Mutational analysis of a minibinder against a DUF6882 domain-containing protein

Target, a DUF6882 domain-containing protein from Propionibacteriaceae (possibly a single domain of it): MSLTFENVLDDALLLFLENWAAFHAWIHEQTGGGSGQVKLDLGMRQVTFLPRLVKRNEVVVPAHLAATVSQDEAIWAWAIPEYSGLPVSTMSARMRAFGDSQHIATFTQPEQPVPSRGTAPGPENFALALGATGCRITGMPVAHLMPLNGRTAVLLLDPAGFYPPTPSREGFLGLIENGRTSGLMQDARRAVQGYAQARGLRYEWGPEFASIRLFFQVGEAQVTFDEKGEPHILI

Starting minibinder, 78 residues: MFILFRLFRYDEEVETTRDENGKPLEVTAKWNSNPSAFRAFFELFDFLFFRSAKDGDSGENRRERIRRLMRELLALLR

A model of the two together, with the target as the first chain:
Amino acid sequence: MSLTFENVLDDALLLFLENWAAFHAWIHEQTGGGSGQVKLDLGMRQVTFLPRLVKRNEVVVPAHLAATVSQDEAIWAWAIPEYSGLPVSTMSARMRAFGDSQHIATFTQPEQPVPSRGTAPGPENFALALGATGCRITGMPVAHLMPLNGRTAVLLLDPAGFYPPTPSREGFLGLIENGRTSGLMQDARRAVQGYAQARGLRYEWGPEFASIRLFFQVGEAQVTFDEKGEPHILI
Amino acid sequence: MFILFRLFRYDEEVETTRDENGKPLEVTAKWNSNPSAFRAFFELFDFLFFRSAKDGDSGENRRERIRRLMRELLALLR
């Protein structure tokens, strides 16, 4: 019965993708036509989304550093000497505490090799996996990636006034397709159930877990799983 | 490949200010929040996967709109 990193990632994935897309739409709206530059202030623990053309409607968002990722390894912010024990690494420390309580070595080891195969291979996918699990563990709705010292910073954001869209059948079907092709989904059954649980949706498993039905405010969706575990949408 | 990430990726560090020990204080980076990419993604996301609530769409009209959206999305990823 031990929870794994891949389990947490599957649980987090679809909500993460939904919020990621919704946040980009929200930033576009809030800046009055989009952002061209982002400023990270590690001391103030914030990112500022600068409007593309007019210096009006800057959007300031609280931010925490979860990890930095290179081609070869990731280092948790709680393990980076410059940030260890400082407020900017607080969310990464909560991820460590979660890993301690659940006995998940990925969250408790200071450094992680970037996978070359399997789940979340490569630095970009792995950075997203750390962001997605970070959002699930800490409750931060959004992860954001930025360059930092030649590495990729994984930031967890808490945008005031941001709320995810109402779950919809159509939105969910798009999430399944993006999740399926992401390289981040290990167990599709777990990922779909995790999304339903995270959004508070009613759901019903079919016999032998061969299918699942999700009930939205309007309509429903049914997902079937083939013998390889791949999800397929019934219309 | 993760299409969603590629649409909204950061490009490059523009400037990093540092303290006397070389520690980064503030990082500025380009970030692509391209309205065309954003619009194309949400139209494709919404349209491709099940928006038949717009009565009157023919199969040909729908296929042509999907092809257009796919071309726009792919162009933005290049």

The site combined an exposed strand edge with a helical face. The binder's second strand paired with target Gly36, Val38, Leu40 and Leu42, while binder Phe2, Leu4, Phe5, Phe41 and Phe42 covered a surface including target Leu17, Trp20, Ala21, Ala25 and Leu128. All structures and outcomes described here were computed, not measured in a laboratory. Each variant was made from, and compared with, the baseline, meaning the best design up to that point.

Variant 1 was E26Y+P35N. Binder Glu26, on the second strand, formed a salt bridge with target Lys39 near Asp41, whereas Pro35, in the binder's second helix, had no stable target contact. Predicted binding was reduced. The binder could no longer be placed reliably, and the effects of the two mutations could not be separated.

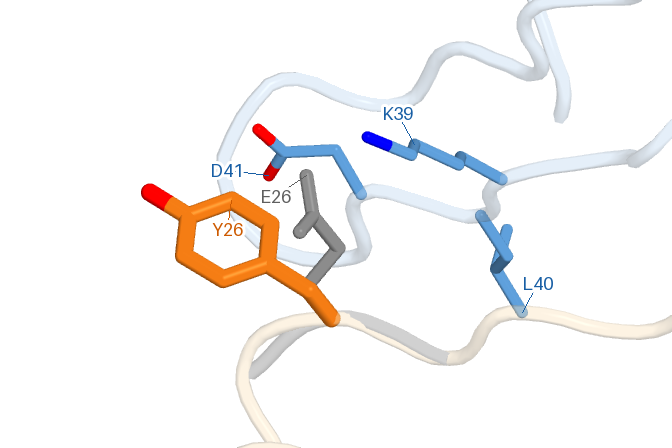
E26Y beside target Lys39, Leu40 and Asp41, with the old side chain in gray, the new one in orange and target residues in blue. In every panel, a dashed line is a polar contact in that particular model; a bond that most other predictions lack is treated as absent in the text.

Variant 2, F49L, altered a second-helix residue that made no persistent contact with the target. Predicted binding was unchanged. Leucine did not engage the target either, suggesting that one idle hydrophobic group had replaced another.

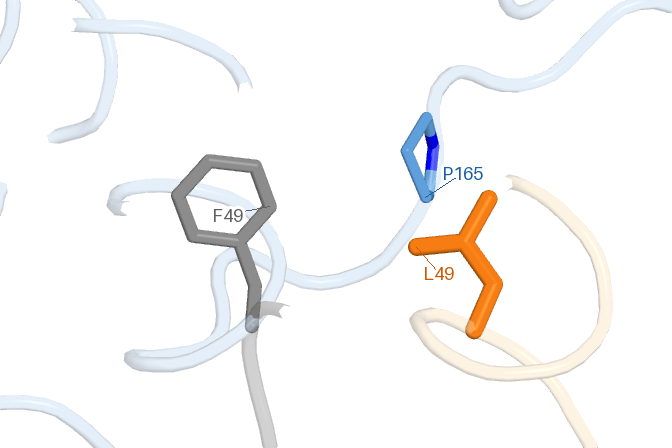
F49L near target Pro165, with the old binder superimposed on the new pose.

Variant 3 was F8E+E13Q+F49D. Binder loop residues Phe8 and Glu13 rested against target His24 and Pro147, respectively, and binder Phe49 was unengaged. Predicted affinity stayed about the same. The new Glu8 hydrogen-bonded to target His28, Gln13 lost contact, and Asp49 grazed target Thr166. Binder Tyr10 gained contacts with target Val38 and His144 while binder Glu26 lost its salt bridge, so gains and losses may have balanced.

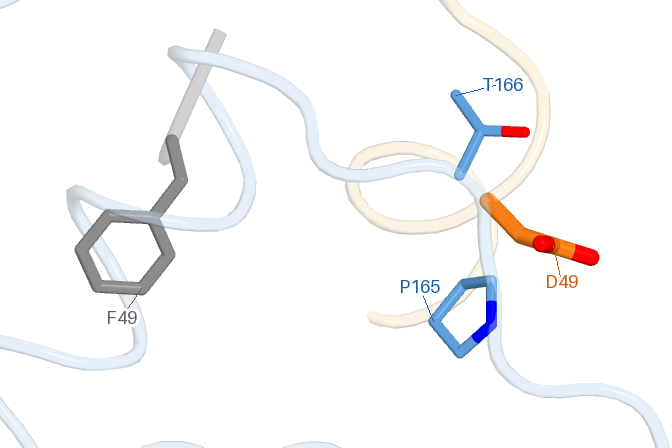
F49D near target Pro165 and Thr166, with the old binder superimposed on the new pose.

Variant 4, N34V, changed a loop residue just before the binder's second helix that had no stable target contact. It was predicted to destabilize the complex, and no reliable binding mode emerged. Contacts did not explain this, although the loop may need a conformation that branched valine adopts less readily than asparagine.

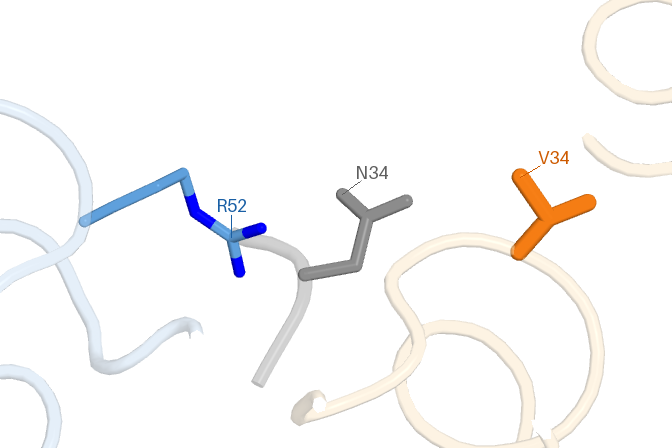
N34V near target Arg52, with the variant superimposed on the earlier pose.

Variant 5, P35Y, replaced the neighboring, noncontacting proline. Predicted affinity decreased, and the binder's placement became uncertain. Proline may help set the start of the second helix, which would also fit variant 1.

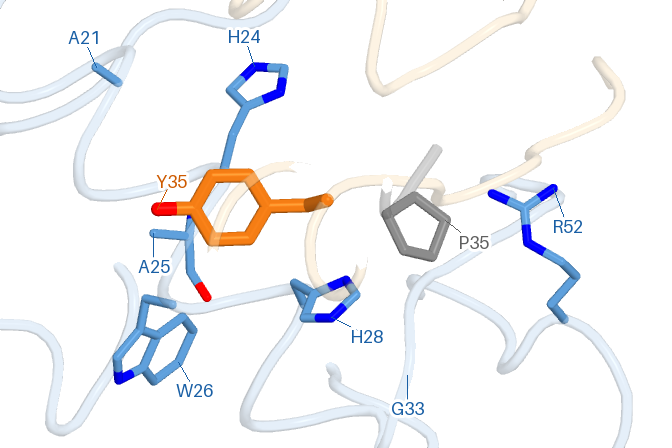
P35Y near target His24, Ala25 and His28, with the variant superimposed on the earlier pose.

Variant 6, L4A, shortened a first-helix side chain that lay against target Ala21. Predicted binding was unchanged. Alanine only brushed target Trp20, implying that the leucine contact had contributed little.

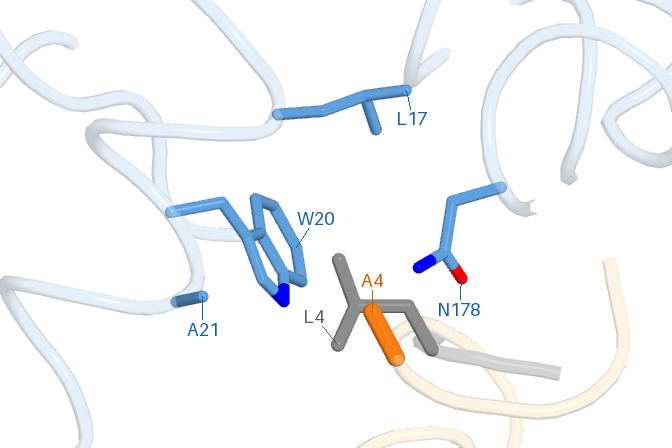
L4A beside target Leu17, Trp20 and Ala21.

Variant 7 was F5L+V27M+P35N. Binder Phe5, in the first helix, sat among target Trp20, Glu124, Leu128 and Leu145; binder Val27 paired with the backbone of target Leu40; and binder Pro35 was unengaged. Predicted affinity decreased sharply, leaving no dependable model of the complex. Lost aromatic packing or a disturbed strand may have compounded the loss of proline.

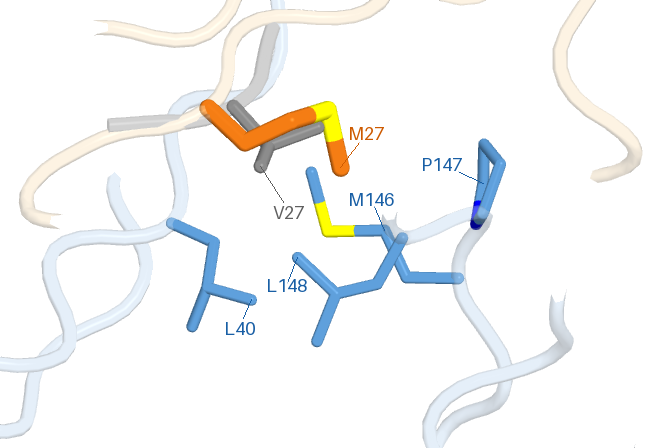
V27M beside target Leu40, Met146, Pro147 and Leu148.

Variant 8 was L4M+Y10Q+E13Y. Binder Leu4 touched target Ala21, and binder Glu13 touched target Pro147. The loop residue Tyr10 lay across target Leu145 to Pro147 and hydrogen-bonded to target Thr152. The combination was expected to reduce affinity. Removal of the well-connected Tyr10 ring was a plausible cause, but the pose was too uncertain to interpret.

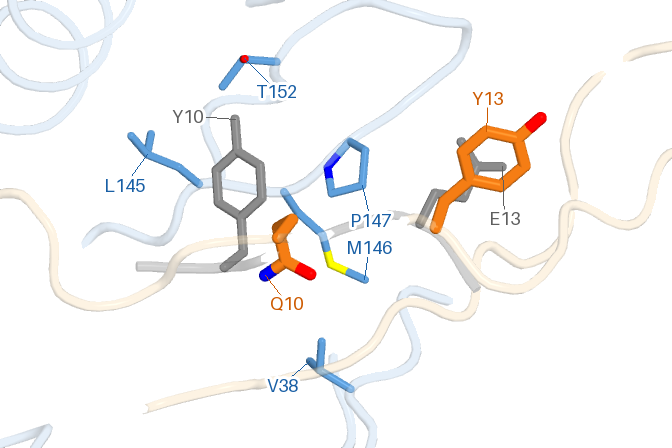
Y10Q and E13Y beside target Leu145, Met146, Pro147 and Thr152.

Variant 9, L4W+F49Y, was again made from the starting design, in which binder Leu4 met target Ala21 and binder Phe49 had no lasting partner. Predicted binding was greatly improved, and this became the baseline. Trp4 still touched target Ala21, while Tyr49 hydrogen-bonded to target Glu18 and settled against Pro165, Ser168 and Gly171. Binder Phe2 and Ile3 also reached target Asn178. The added hydroxyl may have anchored the ring in a partly polar patch, as phenylalanine, leucine and aspartate had not been anchored, although Trp4 could also have contributed.

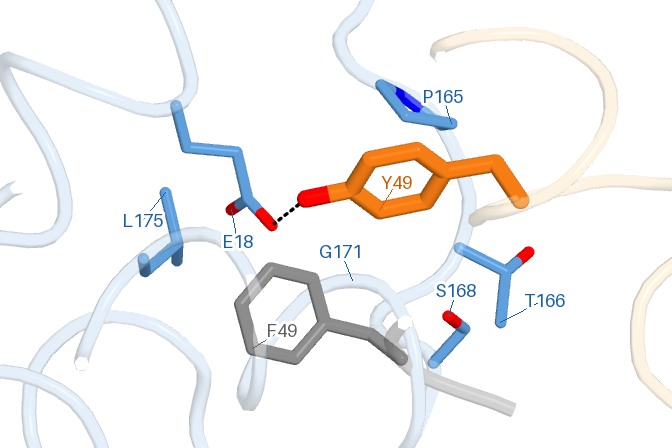
F49Y among target Glu18, Pro165, Ser168 and Gly171, with the old binder superimposed on the new pose.

Variant 10 was E12D+I66A. Binder loop residue Glu12 had no stable contact, and third-helix Ile66 leaned on target Glu170 and Leu173. Predicted affinity was essentially unaltered, and the mutations were not kept. Neither new residue engaged the target, so the Ile66 packing appeared dispensable.

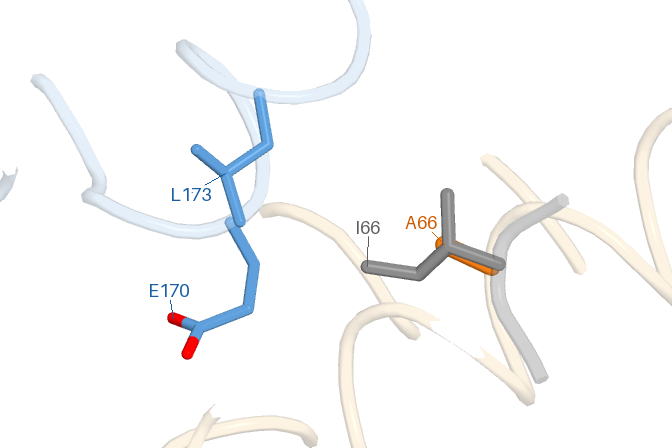
I66A beside target Glu170 and Leu173.

Variant 11, W31S, removed a large second-strand side chain that touched target His24, Ser35, Val38 and Phe49. It was predicted to stabilize the complex and was carried forward. Ser31 preserved the backbone hydrogen bond to target Gly36. Binder Tyr10 gave up target Leu145, Met146 and a hydrogen bond to His144, instead contacting target Gly36 and bonding to the Ser35 backbone. The smaller residue probably made room for Tyr10 near the strand edge.

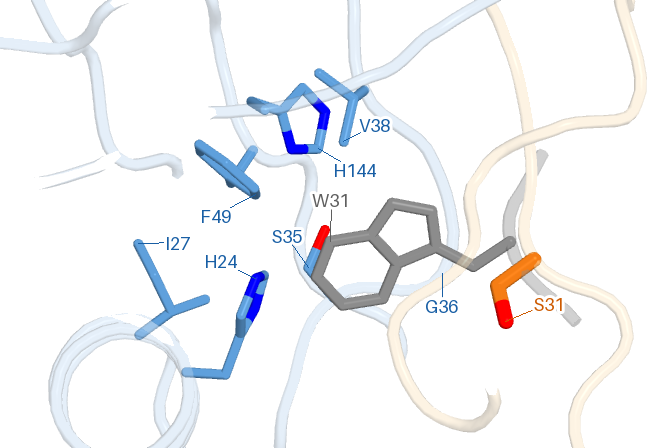
W31S among target His24, Ser35, Gly36, Val38 and Phe49.

Variant 12 was M1N+L48F. Binder Met1 touched target Pro121 and shared a backbone hydrogen bond with target Ser182. Second-helix Leu48 lay against target Glu170 and Gly171, with its backbone bonded to target Ser168 and Gly171. Predicted binding was reduced. Asn1 only skimmed Ser182, Phe48 lost the bond to Gly171, and binder Ser52 and Arg63 lost contacts with target Glu170 and Leu173, respectively. The ring may have hindered close helix packing, though the terminal change could also have been responsible.

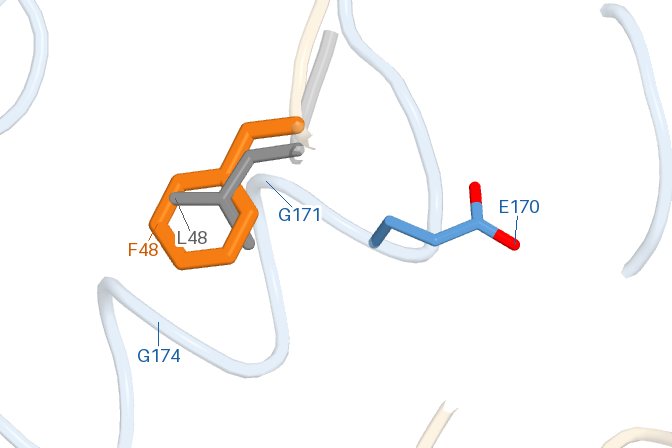
L48F beside target Glu170, Gly171 and Gly174.

Variant 13 was F5W+Y49R+R62D. Binder Phe5 occupied the patch around target Trp20, Tyr49 bonded to target Glu18, and third-helix Arg62 formed a salt bridge with target Glu170. Predicted affinity decreased. Trp5 no longer touched target Leu145, Arg49 abandoned the tyrosine's site for a salt bridge with target Glu29, and Asp62 made no stable contact. Any of these could have mattered, including the placement of an acid near Glu170.

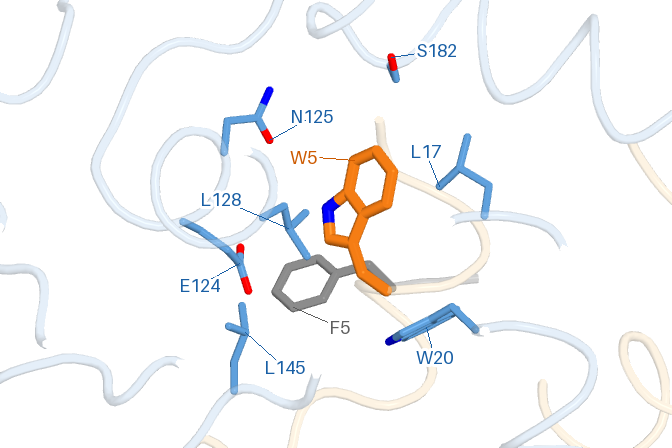
F5W among target Trp20, Glu124, Leu128 and Leu145.

Variant 14 was N32R+S52G+G59L. Binder loop residue Asn32 was unengaged, second-helix Ser52 hydrogen-bonded to target Glu170, and third-helix Gly59 scarcely reached target Ile235. The set was expected to enhance affinity, and all three mutations entered the baseline. Leu59 packed against target Arg169 and Ile235, and binder Glu60 also met Ile235, whereas Arg32 remained free and Gly52 lost the hydrogen bond. New nonpolar packing by leucine was the likeliest explanation, but it was not tested alone.

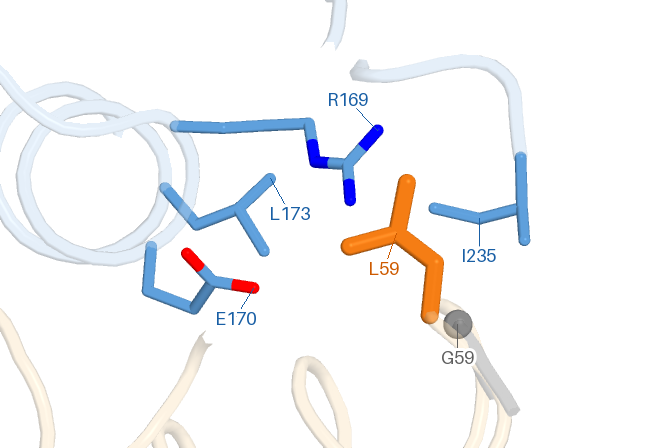
G59L beside target Arg169, Leu173 and Ile235.

Variant 15 was R62H+I66K. Binder Arg62 paired with target Glu170, close to target Arg169, and binder Ile66 contacted target Glu170 and Leu173. The pair was predicted to destabilize the complex strongly. His62 made only glancing contact with Glu170, Lys66 found no partner, and distant binder Trp4 lost its contacts with target Trp20. Since alanine had been tolerated at position 66, the lost salt bridge or a charge introduced near Leu173 seemed a likelier cause than lost isoleucine packing.

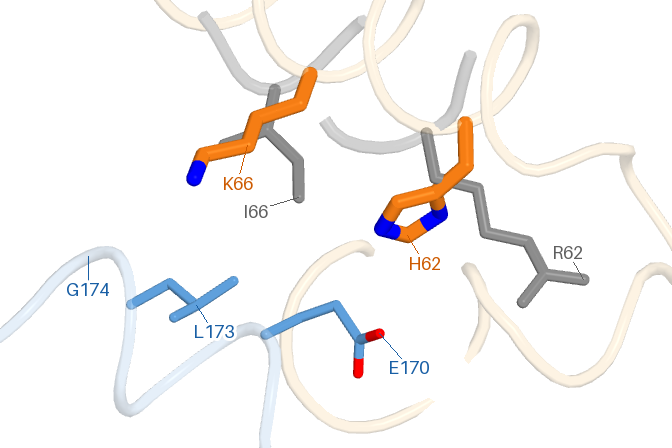
R62H and I66K near target Glu170 and Leu173, with the old binder superimposed on the new pose.

Variant 16 was F5Y+F8Y+F42G. Binder Phe5 lay in the patch around target Trp20, Phe8 touched target His24, and second-helix Phe42 covered target Ala25 and His28. Predicted binding was reduced. Both tyrosines kept their predecessors' contacts, but Gly42 made none, and binder Glu60 left target Ile235. Glycine may have cost both packing and helix stability, although a penalty from the new hydroxyls was not excluded.

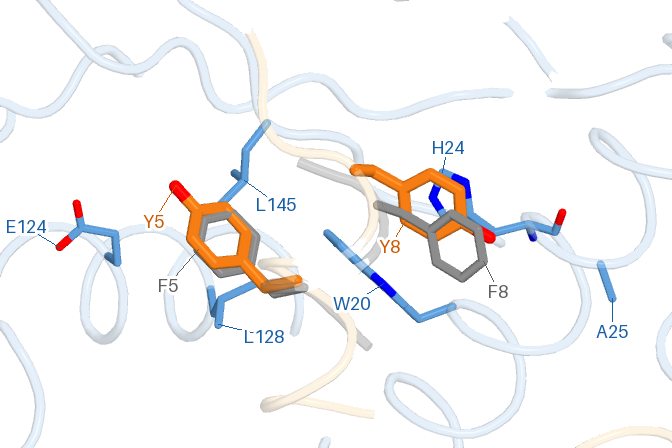
F5Y and F8Y beside target Trp20, His24, Glu124 and Leu128.

Variant 17 was M1Q+F41I. Binder Met1 now lay loosely near target Glu124, Leu128 and Ser182, while second-helix Phe41 rested on target Ala21. Predicted affinity decreased substantially. Gln1 formed a backbone hydrogen bond with target Thr181, but Ile41 lost contact and binder Phe2 withdrew from target Trp20. Isoleucine may have been too short to reach the small alanine; however, both variants that replaced Met1 fared poorly, so either mutation could have been the cause.

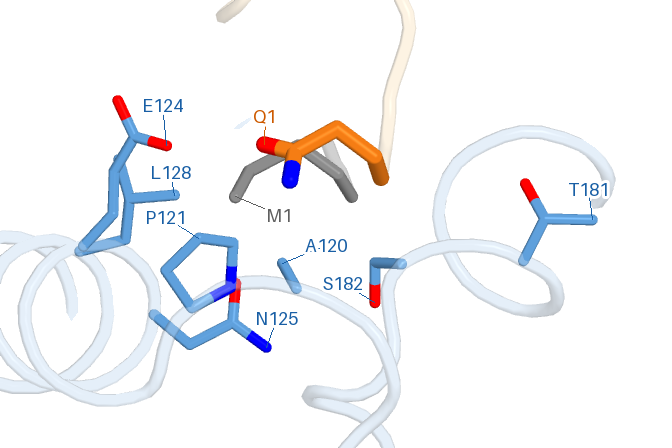
M1Q near target Glu124, Leu128, Thr181 and Ser182.

The best design was variant 14, which carried L4W+W31S+N32R+F49Y+S52G+G59L. Its interface was modelled with confidence, and its predicted binding was greatly improved over the start.

Final minibinder: MFIWFRLFRYDEEVETTRDENGKPLEVTAKSRSNPSAFRAFFELFDFLYFRGAKDGDSLENRRERIRRLMRELLALLR

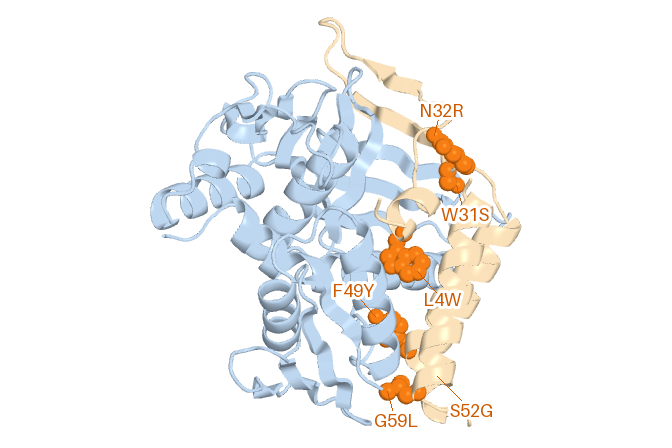
The final complex, with the target in pale blue, the binder in pale orange and side chains that differ from the start as orange spheres.

Overall, the predictions favored a binder that paired with the target's strand edge and covered its helices with aromatic groups. Binder positions 27, 29 and 31 supplied backbone hydrogen bonds to target Leu40, Val38 and Gly36, and small serine was preferred to tryptophan at 31, apparently to accommodate binder Tyr10. Rings at binder positions 2, 4, 5, 41, 42 and 45 covered the face around target Trp20, Ala21 and Ala25, though their individual contributions were not isolated. Farther along, the favored design offered Tyr49 as a hydrogen-bonding ring for target Glu18, Leu48 as a close fit against target Gly171, Leu59 as a nonpolar partner for target Ile235, and Arg62 as a positive charge for target Glu170.

The predictions disfavored N34V and P35Y, even though neither original residue steadily touched the target. On the weaker evidence of combined mutations, they also argued against polar replacements for binder Met1, removing the rings at binder positions 5, 10, 41 or 42, enlarging Leu48, placing lysine at 66, or giving up the arginine at 62.